# Shaping a nanobody against a VOC domain protein

The target is a VOC domain-containing protein from Enterocloster bolteae, possibly just one domain of it. The site in question combines β-strands with neighbouring loops and mixes hydrophobic, polar and charged side chains. Every effect on binding described here, like every structure, comes from a prediction model, not a lab experiment.

Target sequence: MKEGSGLHHVALNVPDINKKMNLFKNVFGMAVTEIDGPDECPRQVWFDGGIQLISHPEDKGCSIAHIALTSRELKNYVTASEEFGADTLPRGENWLHFPDRLVIELMCEAENRSEVKSGQ

Starting nanobody: QVQLQESGGGLVQAGDSLRLSCAASGRYAGDYDMGWFRQAPGKEREFVAGIDESGRDTHYADFVKGRFTISRDNVKNTVYLQMNSLKPEDTAVYYCAAVYGYSLEYLDEEDVYWGQGTQVTVSS

Folding the sequences together gives this model.
């Protein structure tokens, strides 16, 4: 029997990505696993444990950019989500914009050795 | 899906003004931050100005600050770029952009709905 989706990561928009990166590294002890952009001025940073930071200098505070869920039934979830008012975002059909400004990224979960898609 | 339609481009002389318009349609179009990018021949596309979904928060690239004003009519879901004191270096194709949840200024182009572009040509 198929179990439901699992949480893969939470992506946060942050106004000062260097300050927030140092917060998760130095206070909460999380390891950086990937950086997109220059090291001194990253566009995005991923941590182990499921945190992604996205540079958003226009934001006056921290906000959720999206929540990434794993699924073995990606196509079925996309179809079902349309019935709950989801629309797709430009990055792909697995990026769902729900009512109330909720964004879900659906990531294909490997049953064996398939690659897992990650949020960018 | 959001669709964007630009208008208002054209040929003008240096010192003139133009107003660009971008009408957004589609489910949830009102949730999107919107803005303008431009691309001159042989150059990469660059951010010009952005405005949030409410119409209250605006952001400008340093090179156009003070000359251009972005505004938004949320009844029509239309964003405007008032371009004053135009210079020949402002010549470019101007693209309307819409993005949800990400920075317009520091974006991945894959996260963006793009318009078709409207040509602005400023002669000396």
């Amino acid at each position: 029997m198929k179990e439901g989706s699992g949480l893969h990561h939470v992506a946060l928009n942050v106004p000062d990505i260097n300050k927030k990166m140092n917060l998760f590294k130095n206070v909460f002890g999380m390891a950086v696993t990937e950086i997109d952009g220059p090291d001194e001025c990253p566009r995005q940073v991923w941590f182990d444990g499921g945190i992604q930071l996205i540079s958003h200098p226009e934001d006056k505070g921290c906000s959720i950019a999206h929540i990434a869920l794993t699924s073995r039934e990606l196509k079925n979830y996309v179809t079902a989500s349309e019935e709950f008012g989801a629309d797709t975002l430009p990055r792909g059909e697995n990026w769902l914009h729900f009512p109330d400004r909720l964004v879900i990224e659906l990531m294909c979960e490997a049953e064996n050795r398939s690659e897992v898609k990650s949020g960018q | 899906q959001v669709q964007l339609q630009e208008s208002g481009g054209g040929l003008v002389q240096a010192g003139d003004s133009l107003r660009l318009s971008c009408a957004a349609s589609g489910r949830y179009a009102g949730d999107y931050d919107m803005g303008w990018f431009r691309q001159a021949p042989g150059k990469e596309r660059e951010f010009v100005a952005g405005i949030d979904e409410s119409g209250r928060d605006t952001h400008y690239a340093d090179f156009v600050k003070g000359r251009f004003t972005i505004s938004r009519d949320n009844v029509k879901n239309t964003v405007y770029l008032q371009m004053n004191s135009l210079k020949p270096e402002d010549t470019a194709v101007y693209y309307c952009a819409a993005v949800y949840g990400y920075s317009l200024e520091y974006l991945d182009e894959e996260d963006v709905y793009w318009g078709q572009g409207t040509q602005v040509t400023v002669s000396s």

Residues are numbered sequentially along each chain, not by an antibody scheme. Each step changes the nanobody and compares it with the running best, initially the starting design, which the model cannot place reliably on the target.

## The CDR1 and CDR3 loops

Problem: Step 1 removes opposite charges from CDR1 with R27V and D33Q. Neither old residue has a known partner. Does a less charged loop suit the target?

Solution: The result is a predicted loss, so the start remains the running best. Placement is still uncertain, leaving no contacts to explain why.

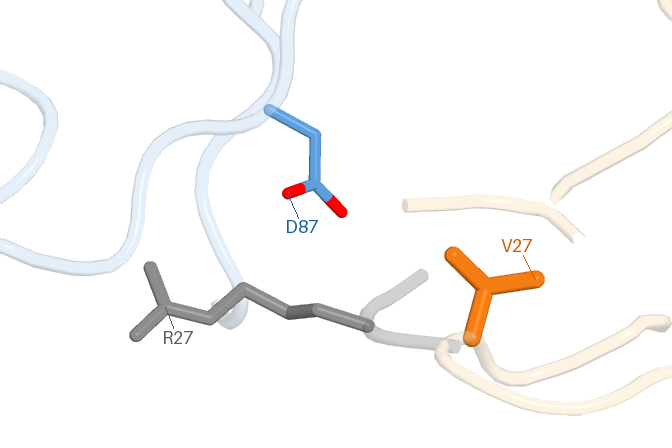
R27V near target D87 in overlaid designs, with the old side chain gray, the new one orange and target residues blue. The close-ups each come from a single predicted structure, whose polar contacts are dashed; the description keeps to bonds found in a majority of the models.

Problem: Step 2 tries Y32V in CDR1 and Y113F in CDR3, both at tyrosines without established contacts. What does shedding their hydroxyls, and one ring, do?

Solution: The pair is expected to hurt and is dropped. The nanobody again has no dependable position.

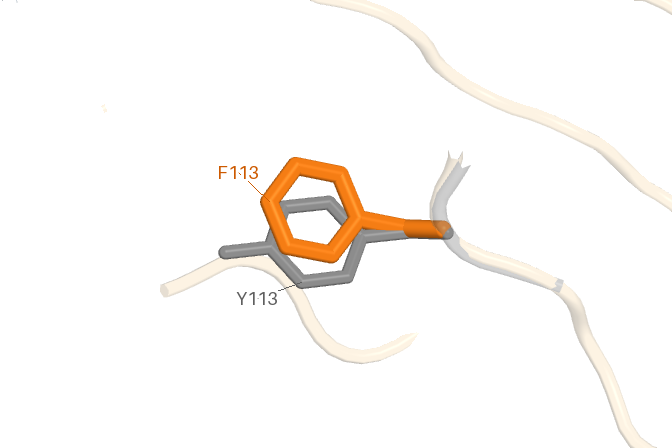
Y113F in overlaid designs, with no target residue close enough to draw.

Problem: In step 3, Y100N and G101L replace a ring with an amide and a flexible glycine with leucine. Neither has known contacts. How does CDR3 respond?

Solution: The predicted effect is negative, and both changes are discarded. No trustworthy interface emerges to suggest a cause.

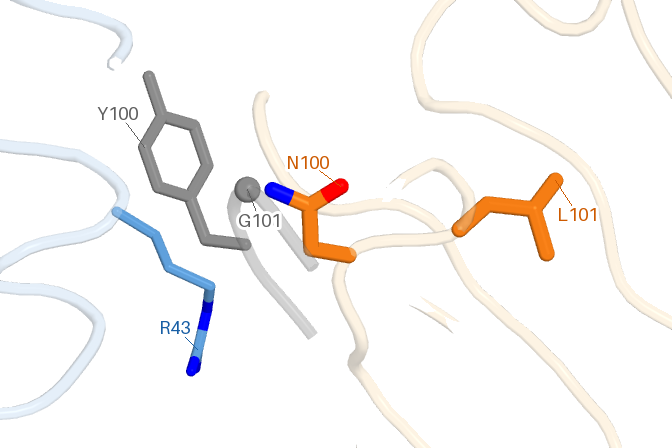
Y100N and G101L near target R43 in overlaid designs.

Problem: Step 4 puts smaller or uncharged polar residues into CDR1 with Y28H and D33T, again without known partners. Does that matter?

Solution: This variant is predicted to bind more weakly, so the start stays. Its position, too, is unresolved.

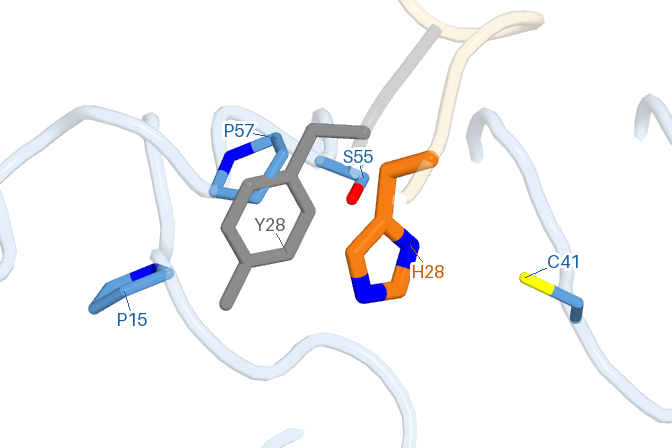
Y28H near target P15, C41, S55 and P57 in overlaid designs.

## CDR3 and the neighbouring CDR2

Problem: Step 5 adds an amide with G101N and reverses a charge with E105R, at CDR3 positions with no established contacts. What follows?

Solution: A large predicted gain makes this the running best, now with a credible pose. Binder N101 hydrogen-bonds to the backbone of target A65 and R101, and through its own backbone to target N13. Binder R105 lies against target E58 and bonds to it through the backbone. The amide plausibly anchors the loop, while arginine should suit an acidic neighbour better than glutamate. Their shares cannot be separated.

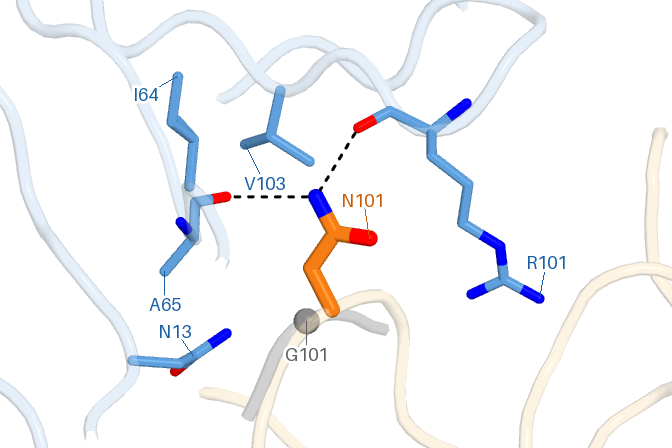
G101N among target N13, I64, A65, R101 and V103.

Problem: Step 6 makes Y102N and S103Y in CDR3. Binder Y102 rests on target I54 and A65 and hydrogen-bonds to H66; binder S103 touches target H56 and bonds to E58. Can the ring move one position along?

Solution: The predicted loss is large, and the running best stands. Binder N102 bonds to target H56 and binder Y103 to target E58, but position 102 abandons its old partners. Losing the ring's cover of target I54 may be costly, though bulk at 103 could also be responsible.

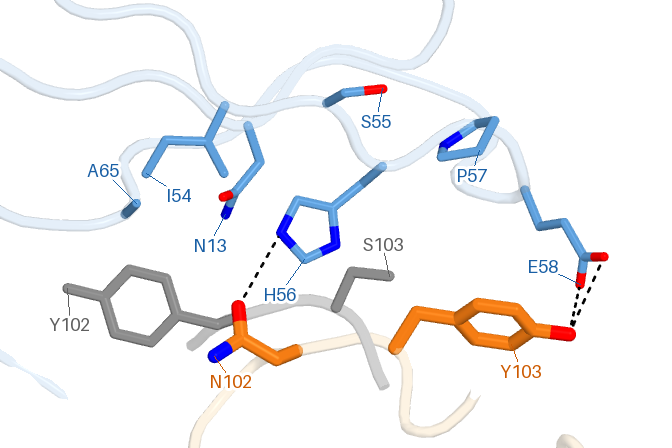
Y102N and S103Y beside target I54, H56, E58 and A65.

Problem: Step 7 combines E53W in CDR2 with Y100V in CDR3. Binder E53 forms a salt bridge with target R101. Binder Y100 touches target H97, R101 and V103, hydrogen-bonding to H97 and nearby backbone. How do hydrophobic replacements fare?

Solution: They are predicted to be helpful and are carried forward. Binder W53 lies against target R101, while binder V100 meets target L89, R101 and V103. Tryptophan can make a good partner for arginine, and valine may fit the hydrophobic patch well. Binder R27 also gains a salt bridge to target D87, so credit is uncertain.

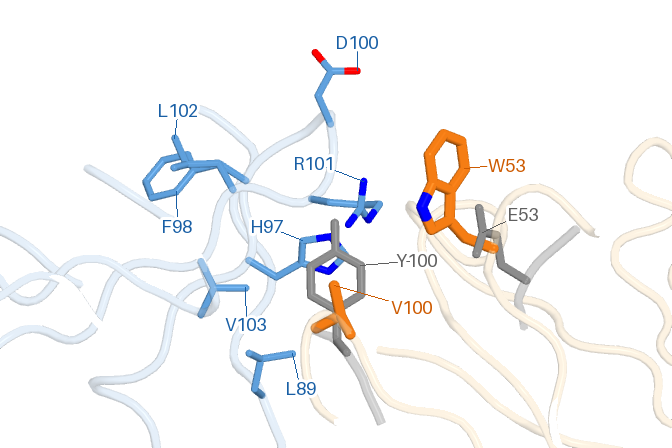
E53W and Y100V near target L89, H97, R101 and V103.

Problem: Step 8 tries D57E in CDR2 and E110F in CDR3. The old residues form salt bridges with target K60 and R91, respectively. How much do these matter?

Solution: The pair is predicted to be harmless but brings no gain and is not kept. Binder E57 merely touches target K60, and binder F110 shares a backbone hydrogen bond with target R91. Both bridges seem dispensable, perhaps because water competes for them.

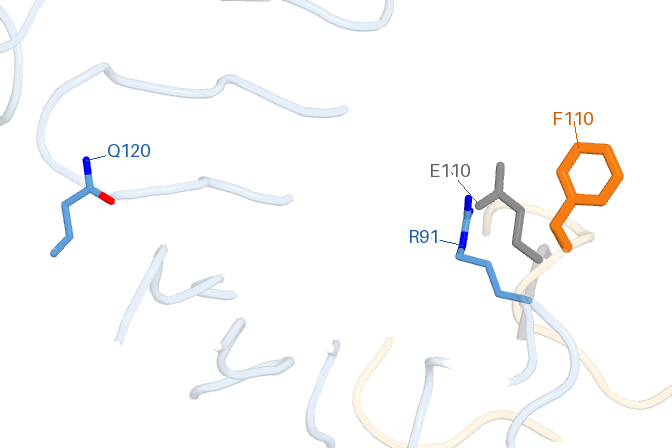
E110F near target R91 and Q120.

Problem: Step 9 makes S103P and L107S in CDR3. Binder S103 now touches target H56 and bonds to it through the backbone; binder L107 has no lasting contact. What do a rigid residue and a polar one bring?

Solution: This design is predicted to bind more tightly and becomes the running best. Binder P103 nestles against target I54 and H56, while S107 stays free. Binder Y106 gains a backbone hydrogen bond, and D108 a salt bridge, to target R43. Proline may stiffen the loop favorably, although serine could contribute too.

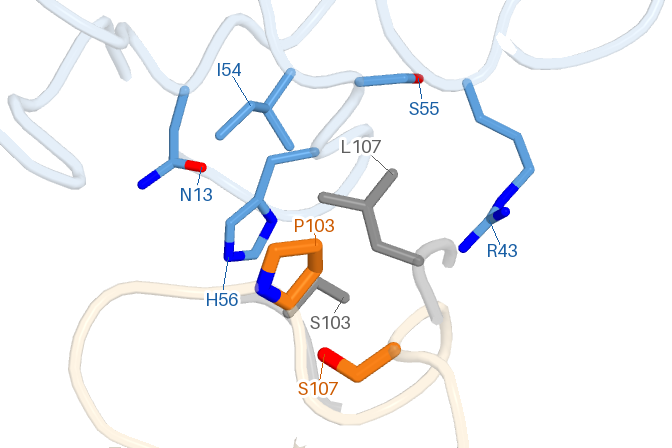
S103P and L107S near target R43, I54 and H56.

## CDR1 and the surrounding contacts

Problem: Step 10 changes CDR1 with R27H and Y28S. Binder R27 forms a salt bridge with target D87. Binder Y28 spreads over target G85, D87, H97 and P99, bonding to G85's backbone. Will smaller residues serve?

Solution: They are predicted to be very harmful and are dropped. The model can no longer place the nanobody reliably. Giving up charge and broad surface together probably loosens this loop's hold.

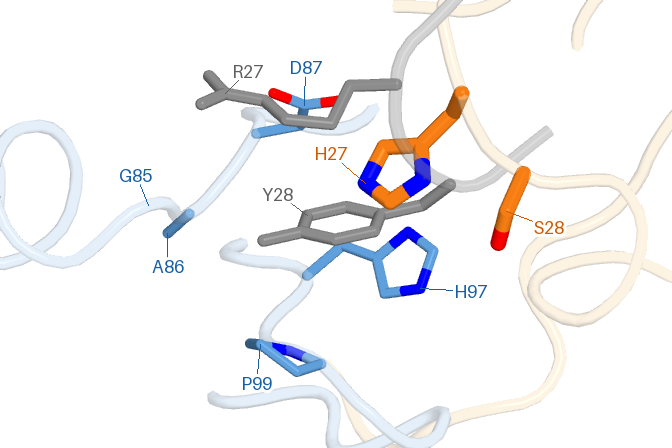
R27H and Y28S near target G85, D87, H97 and P99 in overlaid designs.

Problem: Step 11 pairs H59A in CDR2 with Y113F in CDR3. Binder H59 leans on target E58; binder Y113 touches target P90 and bonds to T88's backbone. What does trimming them do?

Solution: The predicted effect is neutral, leaving the running best in place. Binder A59 only grazes target E58, while F113 meets target L89 and P90. The retained ring may offset the missing hydroxyl.

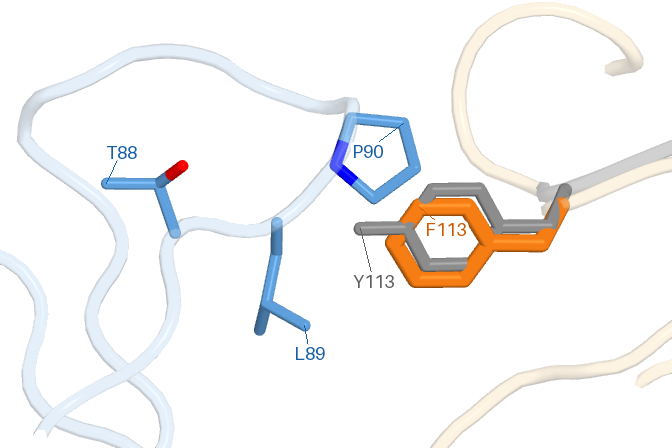
Y113F beside target T88, L89 and P90.

Problem: Step 12 makes Y32W in CDR1 and N101I in CDR3. Binder Y32 touches and hydrogen-bonds to target H97, while binder N101 bonds to target N13, A65 and R101. Do more hydrophobic residues fit here?

Solution: Binding is predicted to be far weaker, so neither stays. Binder W32 touches target L89 and H97, and I101 shifts to target L89, R91 and W95. Isoleucine cannot make the amide's hydrogen bonds, which likely displaces the loop, though the larger tryptophan may share the blame.

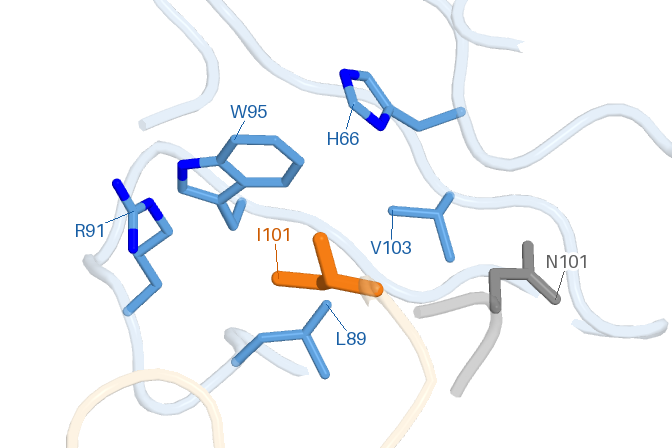
N101I near target L89, R91 and W95 in overlaid designs.

Problem: Step 13 shortens side chains with D57S in CDR2 and V112A in CDR3. The old residues now only brush target K60 and P90, respectively. Does their size count?

Solution: Predicted binding is about the same, and the running best holds. Binder S57 has no steady partner, and A112 still skims target P90. Both seem peripheral. Binder Y102 also loses contact with target A65 and H66, apparently at little cost.

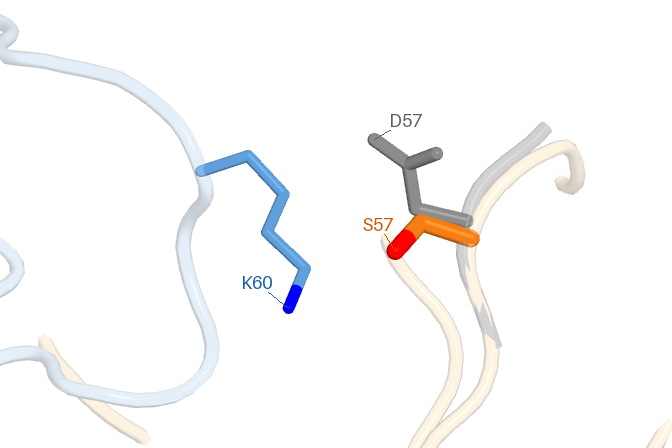
D57S near target K60.

Problem: Step 14 tries V100L and R105S in CDR3. Binder V100 touches target L89, H97 and V103, and binder R105 forms a salt bridge with target E58. What comes of enlarging one and shrinking the other?

Solution: The changes are expected to hurt and are set aside. Binder L100 keeps those partners and adds target R101, but binder S105 hardly reaches target E58. The loop's bonds to target R43 also vanish. The lost charge pair is a plausible cause, though leucine might nudge the loop.

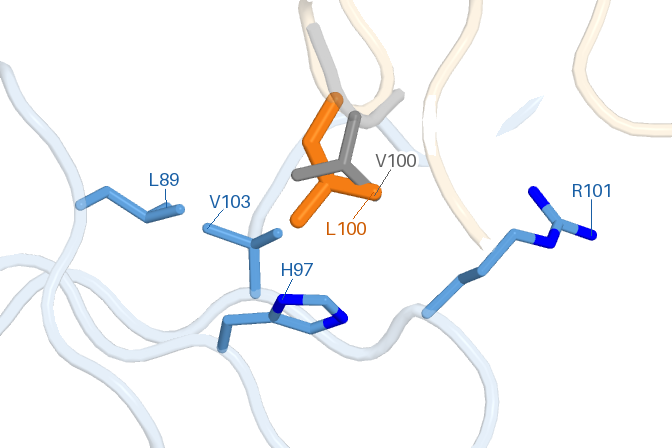
V100L among target L89, H97, R101 and V103.

Problem: Step 15 combines Y28N in CDR1 with V112A in CDR3. Binder Y28 covers target G85, D87, H97 and P99, while V112 brushes target P90. Can an amide stand in for the ring?

Solution: There is no clear predicted change, so the running best remains. Binder N28 bonds to the backbone of target G85 and H97 and still touches H97 and P99; A112 grazes target P90. Binder R27 trades its salt bridge for bonds to target backbone. These new hydrogen bonds may compensate for the ring.

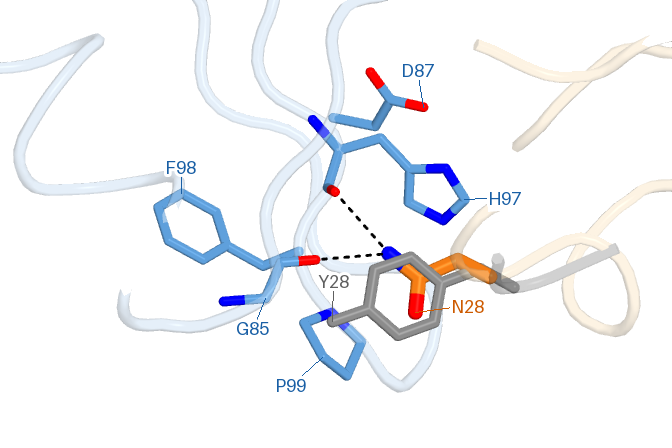
Y28N beside target G85, D87, H97 and P99.

## The whole interface

The overall best comes from step 9 and carries E53W, Y100V, G101N, S103P, E105R and L107S. It has a confidently modelled interface and a large predicted gain over the start.

Final nanobody: QVQLQESGGGLVQAGDSLRLSCAASGRYAGDYDMGWFRQAPGKEREFVAGIDWSGRDTHYADFVKGRFTISRDNVKNTVYLQMNSLKPEDTAVYYCAAVVNYPLRYSDEEDVYWGQGTQVTVSS

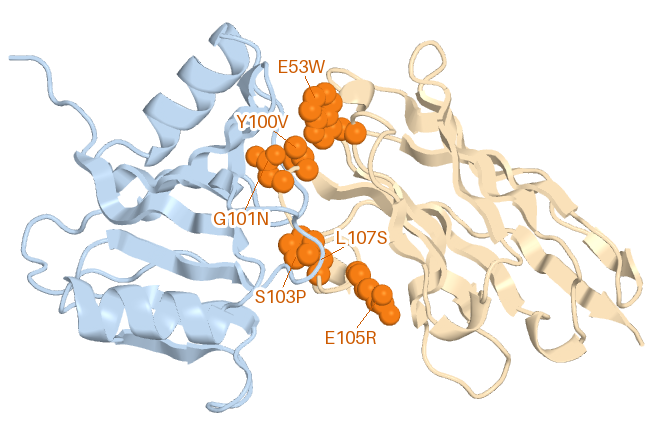
The final complex, with the target pale blue, the binder pale orange and side chains that differ from the start as orange spheres.

The predictions favor a CDR3 that mixes hydrogen bonding with compact hydrophobic contact, though changes came in pairs and individual roles are inferred. The binder wants an amide at 101 to reach target backbone, valine at 100 against target L89 and V103, and tyrosine at 102 with proline at 103 over target I54. Binder R105, D108 and D111 complement target E58, R43 and R91, and tryptophan at 53 suits target R101.

In CDR1, the predictions favor keeping R27 near target D87, Y32 against target H97, and tyrosine or asparagine at 28. Binder positions 57, 59, 110, 112 and 113 appear tolerant. They argue against shrinking 27 and 28 together, moving the ring from 102 to 103, or giving up the amide at 101 or the positive charge at 105.